Swaps in a helical minibinder against a staphylococcal DUF4062 domain

The target is a DUF4062 domain-containing protein from Staphylococcus; the chain shown may be one domain of a longer protein. The binder is a 76-residue minibinder.

Target sequence: MSEIKHQIFISSTYIDLIDERQKVVESVIESSNIPAGMELFTGENVEQWNIIKHWIDESDVFVLLLGGRYGTLASDENISYIEKEYNYAQIKGIPTYIFVLSDACLYKKQGEYSGLDIFEKNNKDKYKLFKDKILKQYAKMDINNLDNLKNVVYKTLIDNKKIGVVVG

Starting binder sequence: MSFEEKLRELERLASELFSEAYKESKEFLEKYKGKEIPRKEQEEFLKRLLKKLEEIARFQRRELKRILKEHKEEEQ

In silico complex, binder last:
């Protein structure tokens, strides 16, 4: 029996969340959904933001994976690309799910990747403001390890599949 | 290249590789726009996509650890 499919846009910072992002991708695929999205570096390439908007426009679900970093600031705004992507998804009314990594998880990751900035340094105030805004509007999900992340994302996406959507 | 430049370059390269992989997803979805996707074709596509994404993630992780090790040695 074929399943109803959702295109899932995944928003996160990149280098600090390699392992976690991969677990989210695994959950999307294992729930028979199609992963989409990337965080492009540059604030200096307008066409890149247009590409991201196009991906979000075509997505049925927006997933934000939030670690300890705010991400690169967009050159045309004083906010990060992950906040810019989030704001756009809200404007488009796309169903949104947020997964927040615990400090315990992030400290373990800091130990594994000695020398890598796992916690925001330069934009702490903006990171906190964004995180607080999100947590006021969404149920808090404390994620303590990679297996917990994979299971929670999978369960969330399975519940979403009760709504019939033709992919495309 | 400085440590920060190496990290930015790795992010740029990884973003390009992921973008190419996700372009395949877009082409697959366009092929079946407005149609039901046959289960076998969907399973084959998702399996291939997962393998490609795993390979990119392994590459990214390997290069990141190399950059971190080099940085630690340069600080000594």
């Amino acid at each position: 029996m074929s399943e109803i499919k959702h295109q899932i846009f995944i928003s996160s910072t990149y280098i600090d969340l390699i392992d976690e992002r991969q677990k989210v991708v695994e959950s999307v695929i294992e729930s028979s959904n199609i992963p989409a999205g990337m965080e492009l570096f540059t604030g200096e390439n307008v066409e890149q933001w247009n590409i991201i908007k196009h991906w979000i426009d075509e997505s049925d679900v927006f997933v934000l994976l939030l670690g300890g970093r705010y991400g690169t600031l967009a050159s045309d705004e004083n906010i990060s690309y992950i906040e810019k992507e989030y704001n756009y998804a809200q404007i488009k009314g796309i169903p949104t799910y947020i997964f927040v990594l615990s400090d315990a998880c992030l400290y373990k990751k800091q130990g594994e990747y000695s020398g890598l900035d796992i916690f925001e340094k330069n934009n702490k105030d903006k990171y906190k403001l964004f995180k607080d805004k999100i947590l006021k509007q969404y149920a808090k999900m404390d994620i303590n390890n990679l297996d917990n992340l994979k299971n929670v994302v999978y369960k969330t996406l399975i519940d979403n599949k009760k709504i019939g959507v033709v992919v495309g | 290249m400085s440590f920060e430049e190496k990290l930015r370059e790795l992010e740029r390269l990884a973003s390009e590789l992921f973008s190419e992989a996700y372009k395949e997803s877009k082409e697959f979805l366009e092929k079946y726009k407005g149609k039901e996707i046959p289960r076998k074709e969907q399973e084959e596509f998702l399996k291939r996509l997962l393998k490609k994404l795993e390979e990119i993630a392994r590459f990214q992780r390997r290069e990141l650890k190399r950059i971190l090790k080099e940085h630690k040695e340069e600080e000594q």

The binder lays two helices, joined by a loop, against one face of the target. On the target, that face is built from the helix running from I18 to I29, the strand residues Q7, I34 and P35, and the loops around I15 and around Y113 to L116. Most of it is greasy, with charged residues such as D19, E26 and E58 nearby. In the starting design, binder residues L10, L64 and L68 cover the I15, Y113 and L116 region, L49 and L50 lie on I29, and Y22 rests on P35, A36 and W55. Charged pairs add to this: binder K26 with target E58, and binder R61 with target D19. Every structure and every gain, loss or tie described here is a computed estimate, and none has been measured. The starting design is the first reference, and each mutant is compared with the reference of its moment.

The first mutant carries two swaps, S to I at position 15 and Q to E at position 42. It is predicted to bind more weakly, so the reference stays. Position 15, on helix 1, is a small polar serine close to target M38, E39 and L40 but hardly touching them; isoleucine there leans on Y14 and E39. On helix 2, Q42 hydrogen-bonds to target K5, and E42 trades that for a salt bridge with the same lysine. Contacts from binder E36 to S2 and from L46 to S32 disappear. One possible reading is that the bulk at 15 costs more than it gains, but the two swaps are not separated.

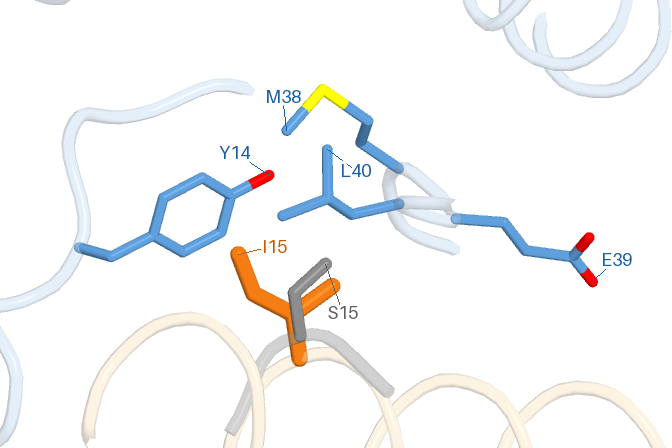
The S to I swap at position 15, with the old side chain in gray, the new one in orange and target residues Y14, M38, E39 and L40 in blue. These views use one predicted model apiece and draw its polar contacts as dashes; only those that persist from model to model count as bonds in the text.

The next mutant pairs L to W at position 7 with K to T at position 26, both on helix 1. It ranks worse, and neither swap is kept. W7 gains contact with I15 and L116, where L7 only grazed L116. K26, however, rests on W55 and forms a salt bridge with E58, and the shorter, uncharged T26 gives up nearly all of that. The lost charge pairing probably outweighs the tryptophan's added surface.

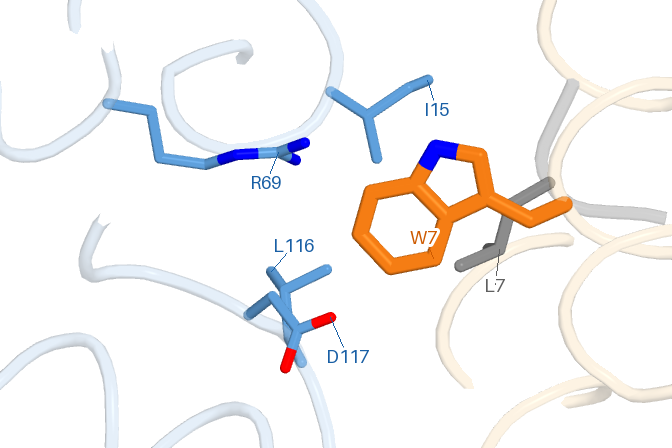
The L to W swap at position 7, near target residues I15, R69, L116 and D117.

Two helix 2 leucines change in the following mutant: L to Y at position 46 and L to I at position 68. The calculation disfavors it, and the reference is unchanged. Y46 looks good on paper, keeping I29 and S32, adding I34 and hydrogen-bonding to the backbone of S32. I68 keeps Y113 but loses G115 and L116. The thinner greasy contact at 68 may be the cost, although the tyrosine cannot be ruled out.

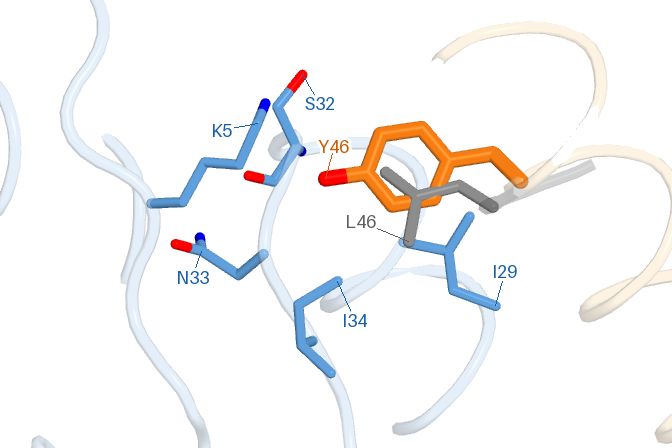
The L to Y swap at position 46, near target residues K5, I29, S32, N33 and I34.

Lysine then replaces two larger nonpolar or aromatic residues, Y to K at position 22 and L to K at position 53. The mutant is expected to be a weaker binder, and the reference holds. Y22 covers P35, A36 and W55, while K22 retains only W55. L53, on helix 2, lies loosely near Q22, V25, I29 and P35, and K53 settles on V25. Putting two positive charges against a mostly greasy patch is a likely reason for the loss.

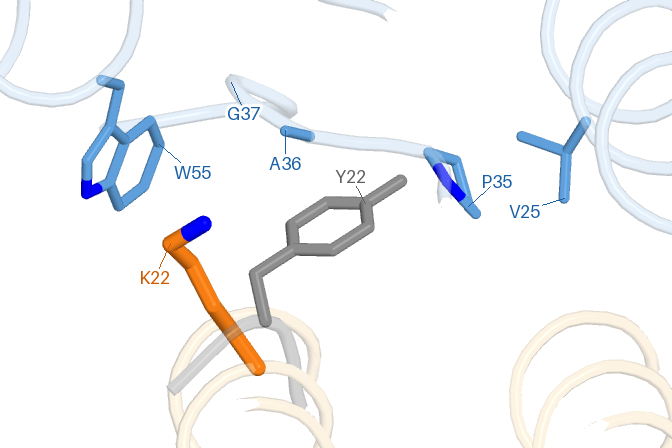
The Y to K swap at position 22, near target residues V25, P35, A36, G37 and W55.

The next pair is E to Q at position 11 and A to F at position 57. This mutant is predicted to bind more tightly, and both swaps are carried forward into a new reference. A57, on helix 2, reaches only Q22; F57 spreads over R21, Q22, V25 and M38. On helix 1, Q11 loses the hydrogen bond that E11 made to the backbone of I15, but touches Y14 as well as I15. The broad new contact at 57 is the more visible change, so it may account for much of the gain, though no mutant tests it alone.

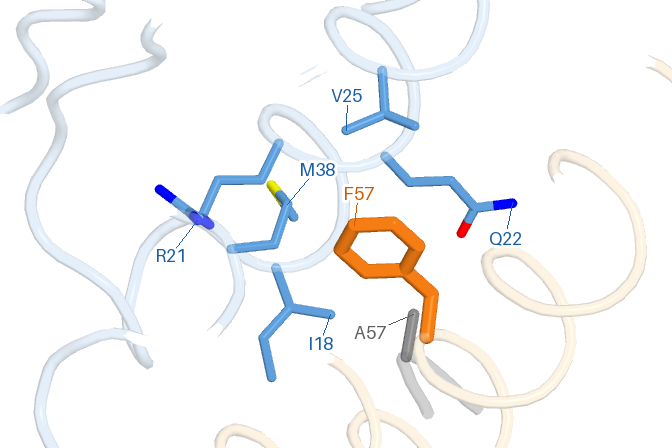
The A to F swap at position 57, near target residues I18, R21, Q22, V25 and M38.

Four swaps follow together: Y to F at position 22, F to S at position 45, L to F at position 46 and F to L at position 57. The mutant ranks worse, so none is kept. F22 does gain firmer contact, with P35, M38 and E39. Against that, S45 loses the contact F45 had with I4 and I34, F46 drops I4, and L57 holds only Q22 of the four residues under F57. The smaller side chains at 45 and 57 plausibly leave greasy surface uncovered, but the share of each swap is unknown.

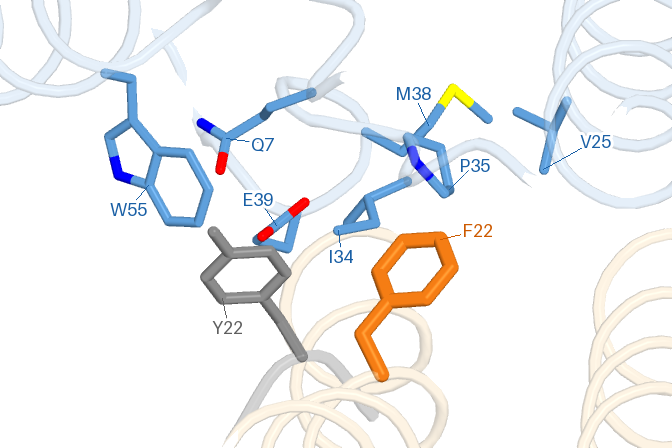
The Y to F swap at position 22, near target residues Q7, V25, I34, P35, M38, E39 and W55.

Y to F at position 22 returns in new company, with Q to Y at position 42, F to V at position 45 and Q to D at position 60. This time the calculation favors the mutant, and all four swaps enter the new reference. F22 lies on I34, P35 and M38. Q42 had been bonded to the backbone of E3 and I4; Y42 instead hydrogen-bonds to the backbone of S32 and covers S32 and I34. V45 touches nothing steadily. D60 leaves I18 for Y14, with a hydrogen bond, and binder K26 now pairs with target E39. Tyrosine's mix of ring and hydroxyl seems well matched to the spot beside S32 and I34, but credit belongs to the group.

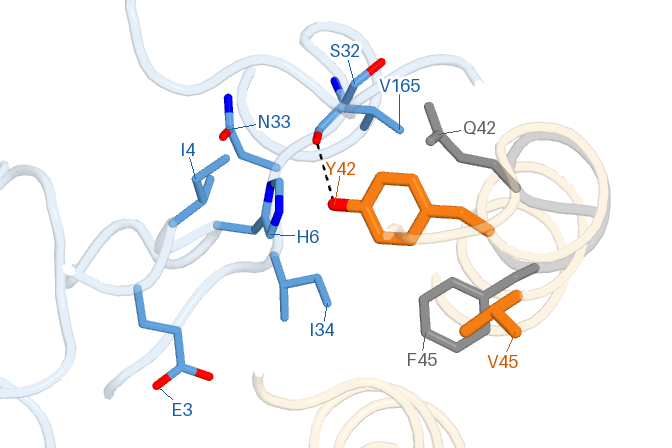
The Q to Y swap at position 42 and the F to V swap at position 45, near target residues E3, I4, H6, S32, N33, I34 and V165.

Next come I to L at position 37, in the loop, and L to A at position 53. The mutant ranks level with the reference, which stays. L37 keeps the contact I37 had with H6, and A53 still lies near V25, where L53 was only loosely placed. The K26 salt bridge with E39 is lost, while L46 regains I29. Neither position seems to carry much of the predicted binding in these forms.

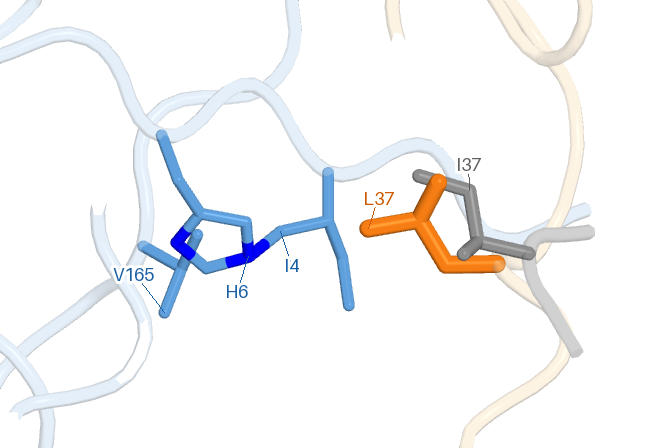
The I to L swap at position 37, near target residues I4, H6 and V165.

Position 37 changes again, I to K, together with L to F at position 68. The result is a mutant expected to be a weaker binder, and the reference remains. K37 still rests on H6 and adds a hydrogen bond to it. F68 keeps G115 and L116 but loses Y113, and elsewhere Q11 loses I15 and F57 loses Y14. Perhaps the bulkier ring fits less well at 68 than leucine, though the lysine may contribute.

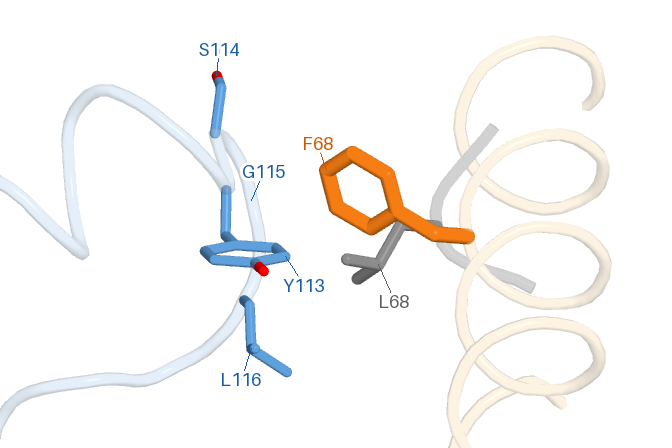
The L to F swap at position 68, near target residues Y113, S114, G115 and L116.

Three loop swaps, G to T at position 34, E to Y at position 36 and I to N at position 37, are joined by L to I at position 68. The mutant ranks far worse, and the reference is kept. The model no longer places this binder reliably, so its new contacts cannot be read. In the reference, G34 touches nothing, E36 only brushes G168, I37 meets H6, and L68 covers Y113, G115 and L116. Glycine is unusually flexible, so replacing it could disturb the loop, but this remains a guess among four changes.

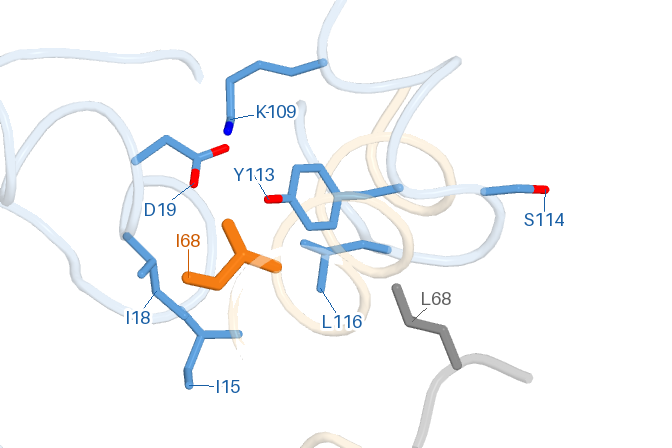
The L to I swap at position 68, with the variant laid onto the earlier design's pose, near target residues I15, I18, D19, K109, Y113, S114 and L116.

On helix 1, S to A at position 15 is combined with L to I at position 29. The calculation sees no real difference, and the reference stands. S15 hydrogen-bonds to the backbone of L40; A15 cannot do so with its side chain, but sits against F41. I29 keeps I34 and adds K5. Leucine and isoleucine are similar in size and greasiness, which fits the tie.

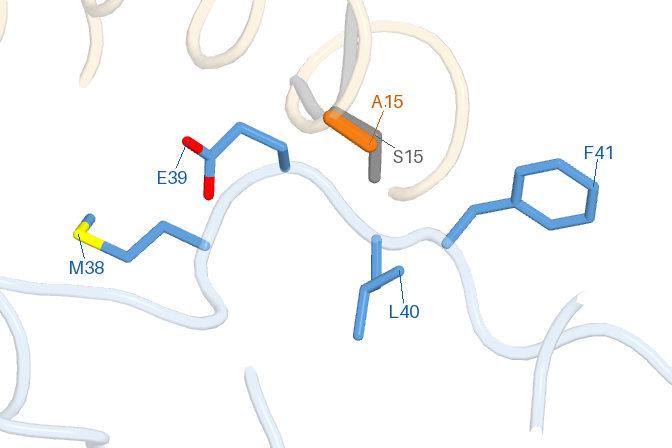
The S to A swap at position 15, near target residues M38, E39, L40 and F41.

The next mutant has K to F at position 33, in the loop, and L to D at position 46. It is predicted to bind far more weakly, and it is set aside. Position 33 has no steady target contact before or after. D46 gains a salt bridge with K5 and touches I29, but gives up S32 and I34, and the whole binder shifts on the target. A negative charge in place of a greasy side chain is a plausible cause, and one salt bridge does not appear to repay it.

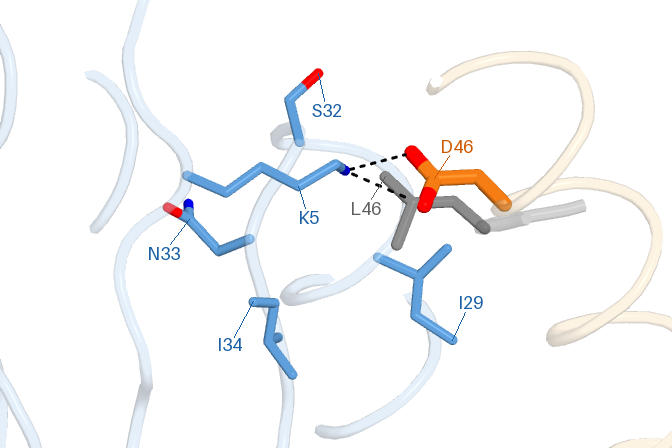
The L to D swap at position 46, near target residues K5, I29, S32, N33 and I34.

F to V at position 18 and Y to I at position 42 are tried together. This mutant, too, ranks far worse, leaving the reference in place. F18, on helix 1, covers Y14, M38 and E39, and V18 loses Y14. I42 loses the hydrogen bond to the S32 backbone along with S32 and I34, finding only K5. Both positions trade an aromatic ring for a smaller aliphatic group, which probably explains the direction of the result, if not how much each contributes.

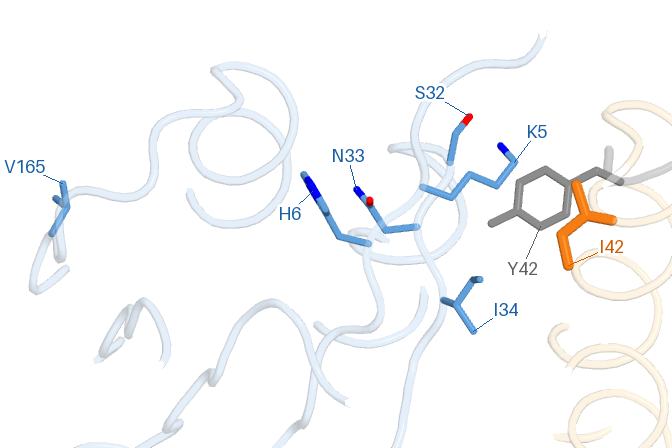
The Y to I swap at position 42, near target residues K5, H6, S32, N33, I34 and V165.

Two loop swaps follow, K to R at position 33 and I to V at position 37. Predicted binding is essentially unchanged, and the reference is retained. R33 forms a salt bridge with E58, where K33 made no steady contact. V37 leaves H6, and its backbone hydrogen-bonds to S2. The new charge pair brings no visible benefit; why it does not is unclear from the contacts.

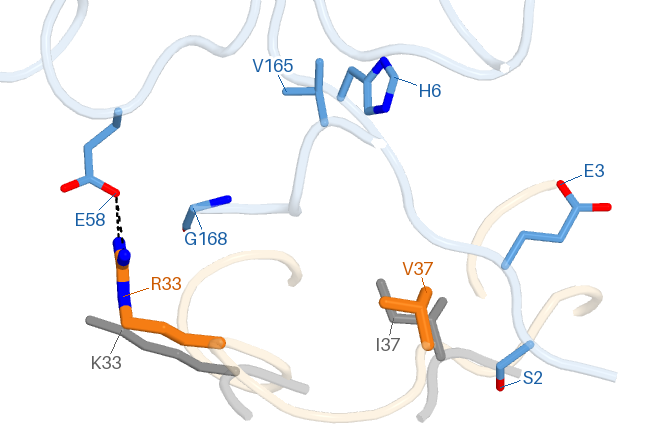
The I to V swap at position 37 and the K to R swap at position 33, near target residues S2, E3, H6, E58, V165 and G168.

I to T at position 37 is then paired with L to I at position 64, on helix 2. The mutant comes out on a par with the reference, which does not change. T37 exchanges H6 for K5. I64 still covers I15, I18 and Y113, though not L116. Losses at L10 and D60 are accompanied by gains at Y42 and F57. Since isoleucine is as greasy as leucine, most of the contact at 64 survives, in keeping with the tie.

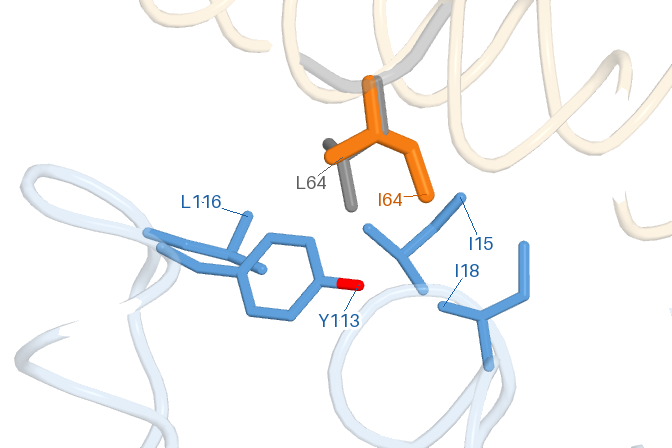
The L to I swap at position 64, near target residues I15, I18, Y113 and L116.

Four swaps arrive at once: K to F at position 33, E to N at position 36, F to V at position 57 and R to Y at position 61. The mutant is strongly disfavored by the calculation, and the reference stays. Its placement on the target is too uncertain for the new contacts to be read. What is at stake is clear from the reference: F57 covers Y14, R21, Q22, V25 and M38, while R61 has a salt bridge with D19 and a hydrogen bond to Q22. Tyrosine cannot replace arginine's positive charge, which may be part of the loss.

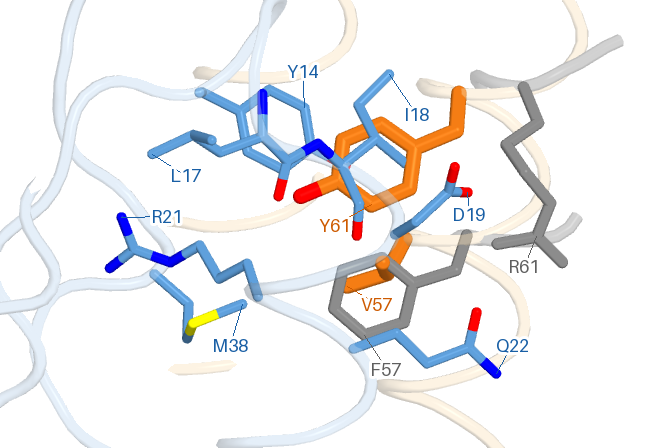
The R to Y swap at position 61 and the F to V swap at position 57, with the variant laid onto the earlier design's pose, near target residues Y14, L17, I18, D19, R21, Q22 and M38.

Another four-swap mutant has F to H at position 18, E to A at position 36, Y to L at position 42 and L to Q at position 68. It is expected to be a much weaker binder, and nothing is carried forward. H18 loses E39, L42 keeps I34 but not S32 or its backbone hydrogen bond, and Q68 barely reaches Y113. A36 makes no steady contact. Polar glutamine is probably a poor substitute for leucine on the greasy Y113 to L116 patch, but three other changes share the blame.

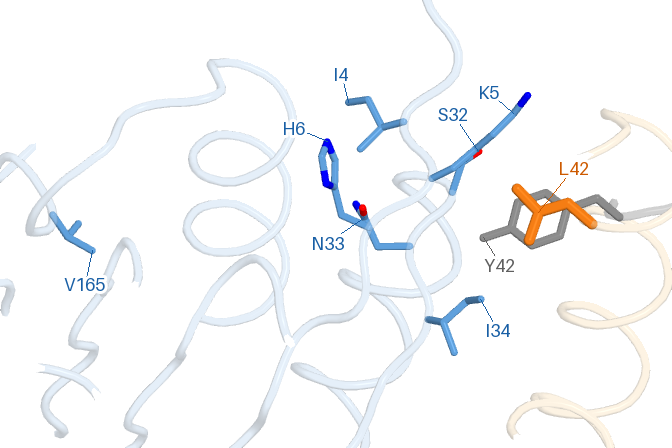
The Y to L swap at position 42, near target residues I4, K5, H6, S32, N33, I34 and V165.

S to T at position 15 is combined with L to K at position 50, on helix 2. The mutant ranks about equal to the reference, which is kept. T15 gives up the hydrogen bond to the L40 backbone but touches E39, L40 and F41. K50 loses E26, keeps I29 and forms a salt bridge with target E30. That opposite-charge pairing may offset the lost greasy contact.

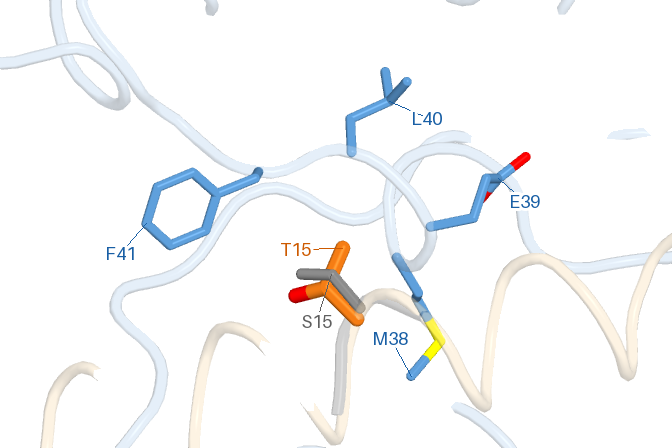
The S to T swap at position 15, near target residues M38, E39, L40 and F41.

The best design overall is therefore the reference that has stood since F22, Y42, V45 and D60 were added to Q11 and F57. It is predicted to bind far more tightly than the starting design.

Sequence of the best design: MSFEEKLRELQRLASELFSEAFKESKEFLEKYKGKEIPRKEYEEVLKRLLKKLEEIFRFDRRELKRILKEHKEEEQ

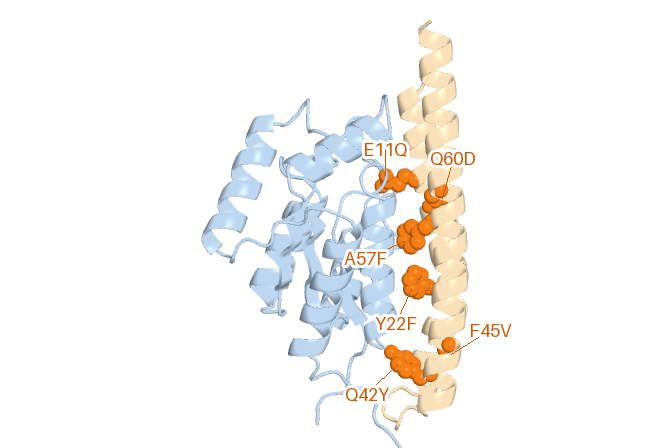
The whole complex, with the target in pale blue, the binder in pale orange and the side chains that differ from the start as orange spheres.

What the predictions favor for this target is a broad greasy and aromatic surface, with polar groups at a few defined spots. Every mutant carries at least two swaps, so these lessons are leanings, not proofs. On helix 2, position 57 seems to want a large aromatic ring over Q22, V25 and M38; leucine and valine there appear only in mutants that rank worse. Position 42 favors tyrosine, which combines a ring for I34 with a hydrogen bond to the S32 backbone, and isoleucine and leucine both coincide with large losses. Leucine is the safest choice at 46 and at 68: no replacement tried at either, whether aromatic, polar, charged or, at 68, isoleucine, appears in a mutant that holds its rank. Position 64 accepts leucine or isoleucine over I15, I18 and Y113.

On helix 1, phenylalanine at 18 suits Y14, M38 and E39, and phenylalanine at 22 suits I34, P35 and M38, although the latter swap appears in both a losing and a winning group. Position 15 tolerates serine, alanine or threonine, while the larger isoleucine comes with a loss. Positive charge is worth keeping at 26 and 61, facing E39 and D19. Positions 29, 50 and 53 allow some variation, as does the loop at 37, and neither needs to be a first concern. The main things to avoid are charge at 46, lysine at 22, shrinking the aromatic residues at 18, 42 and 57, and changing several loop residues at once.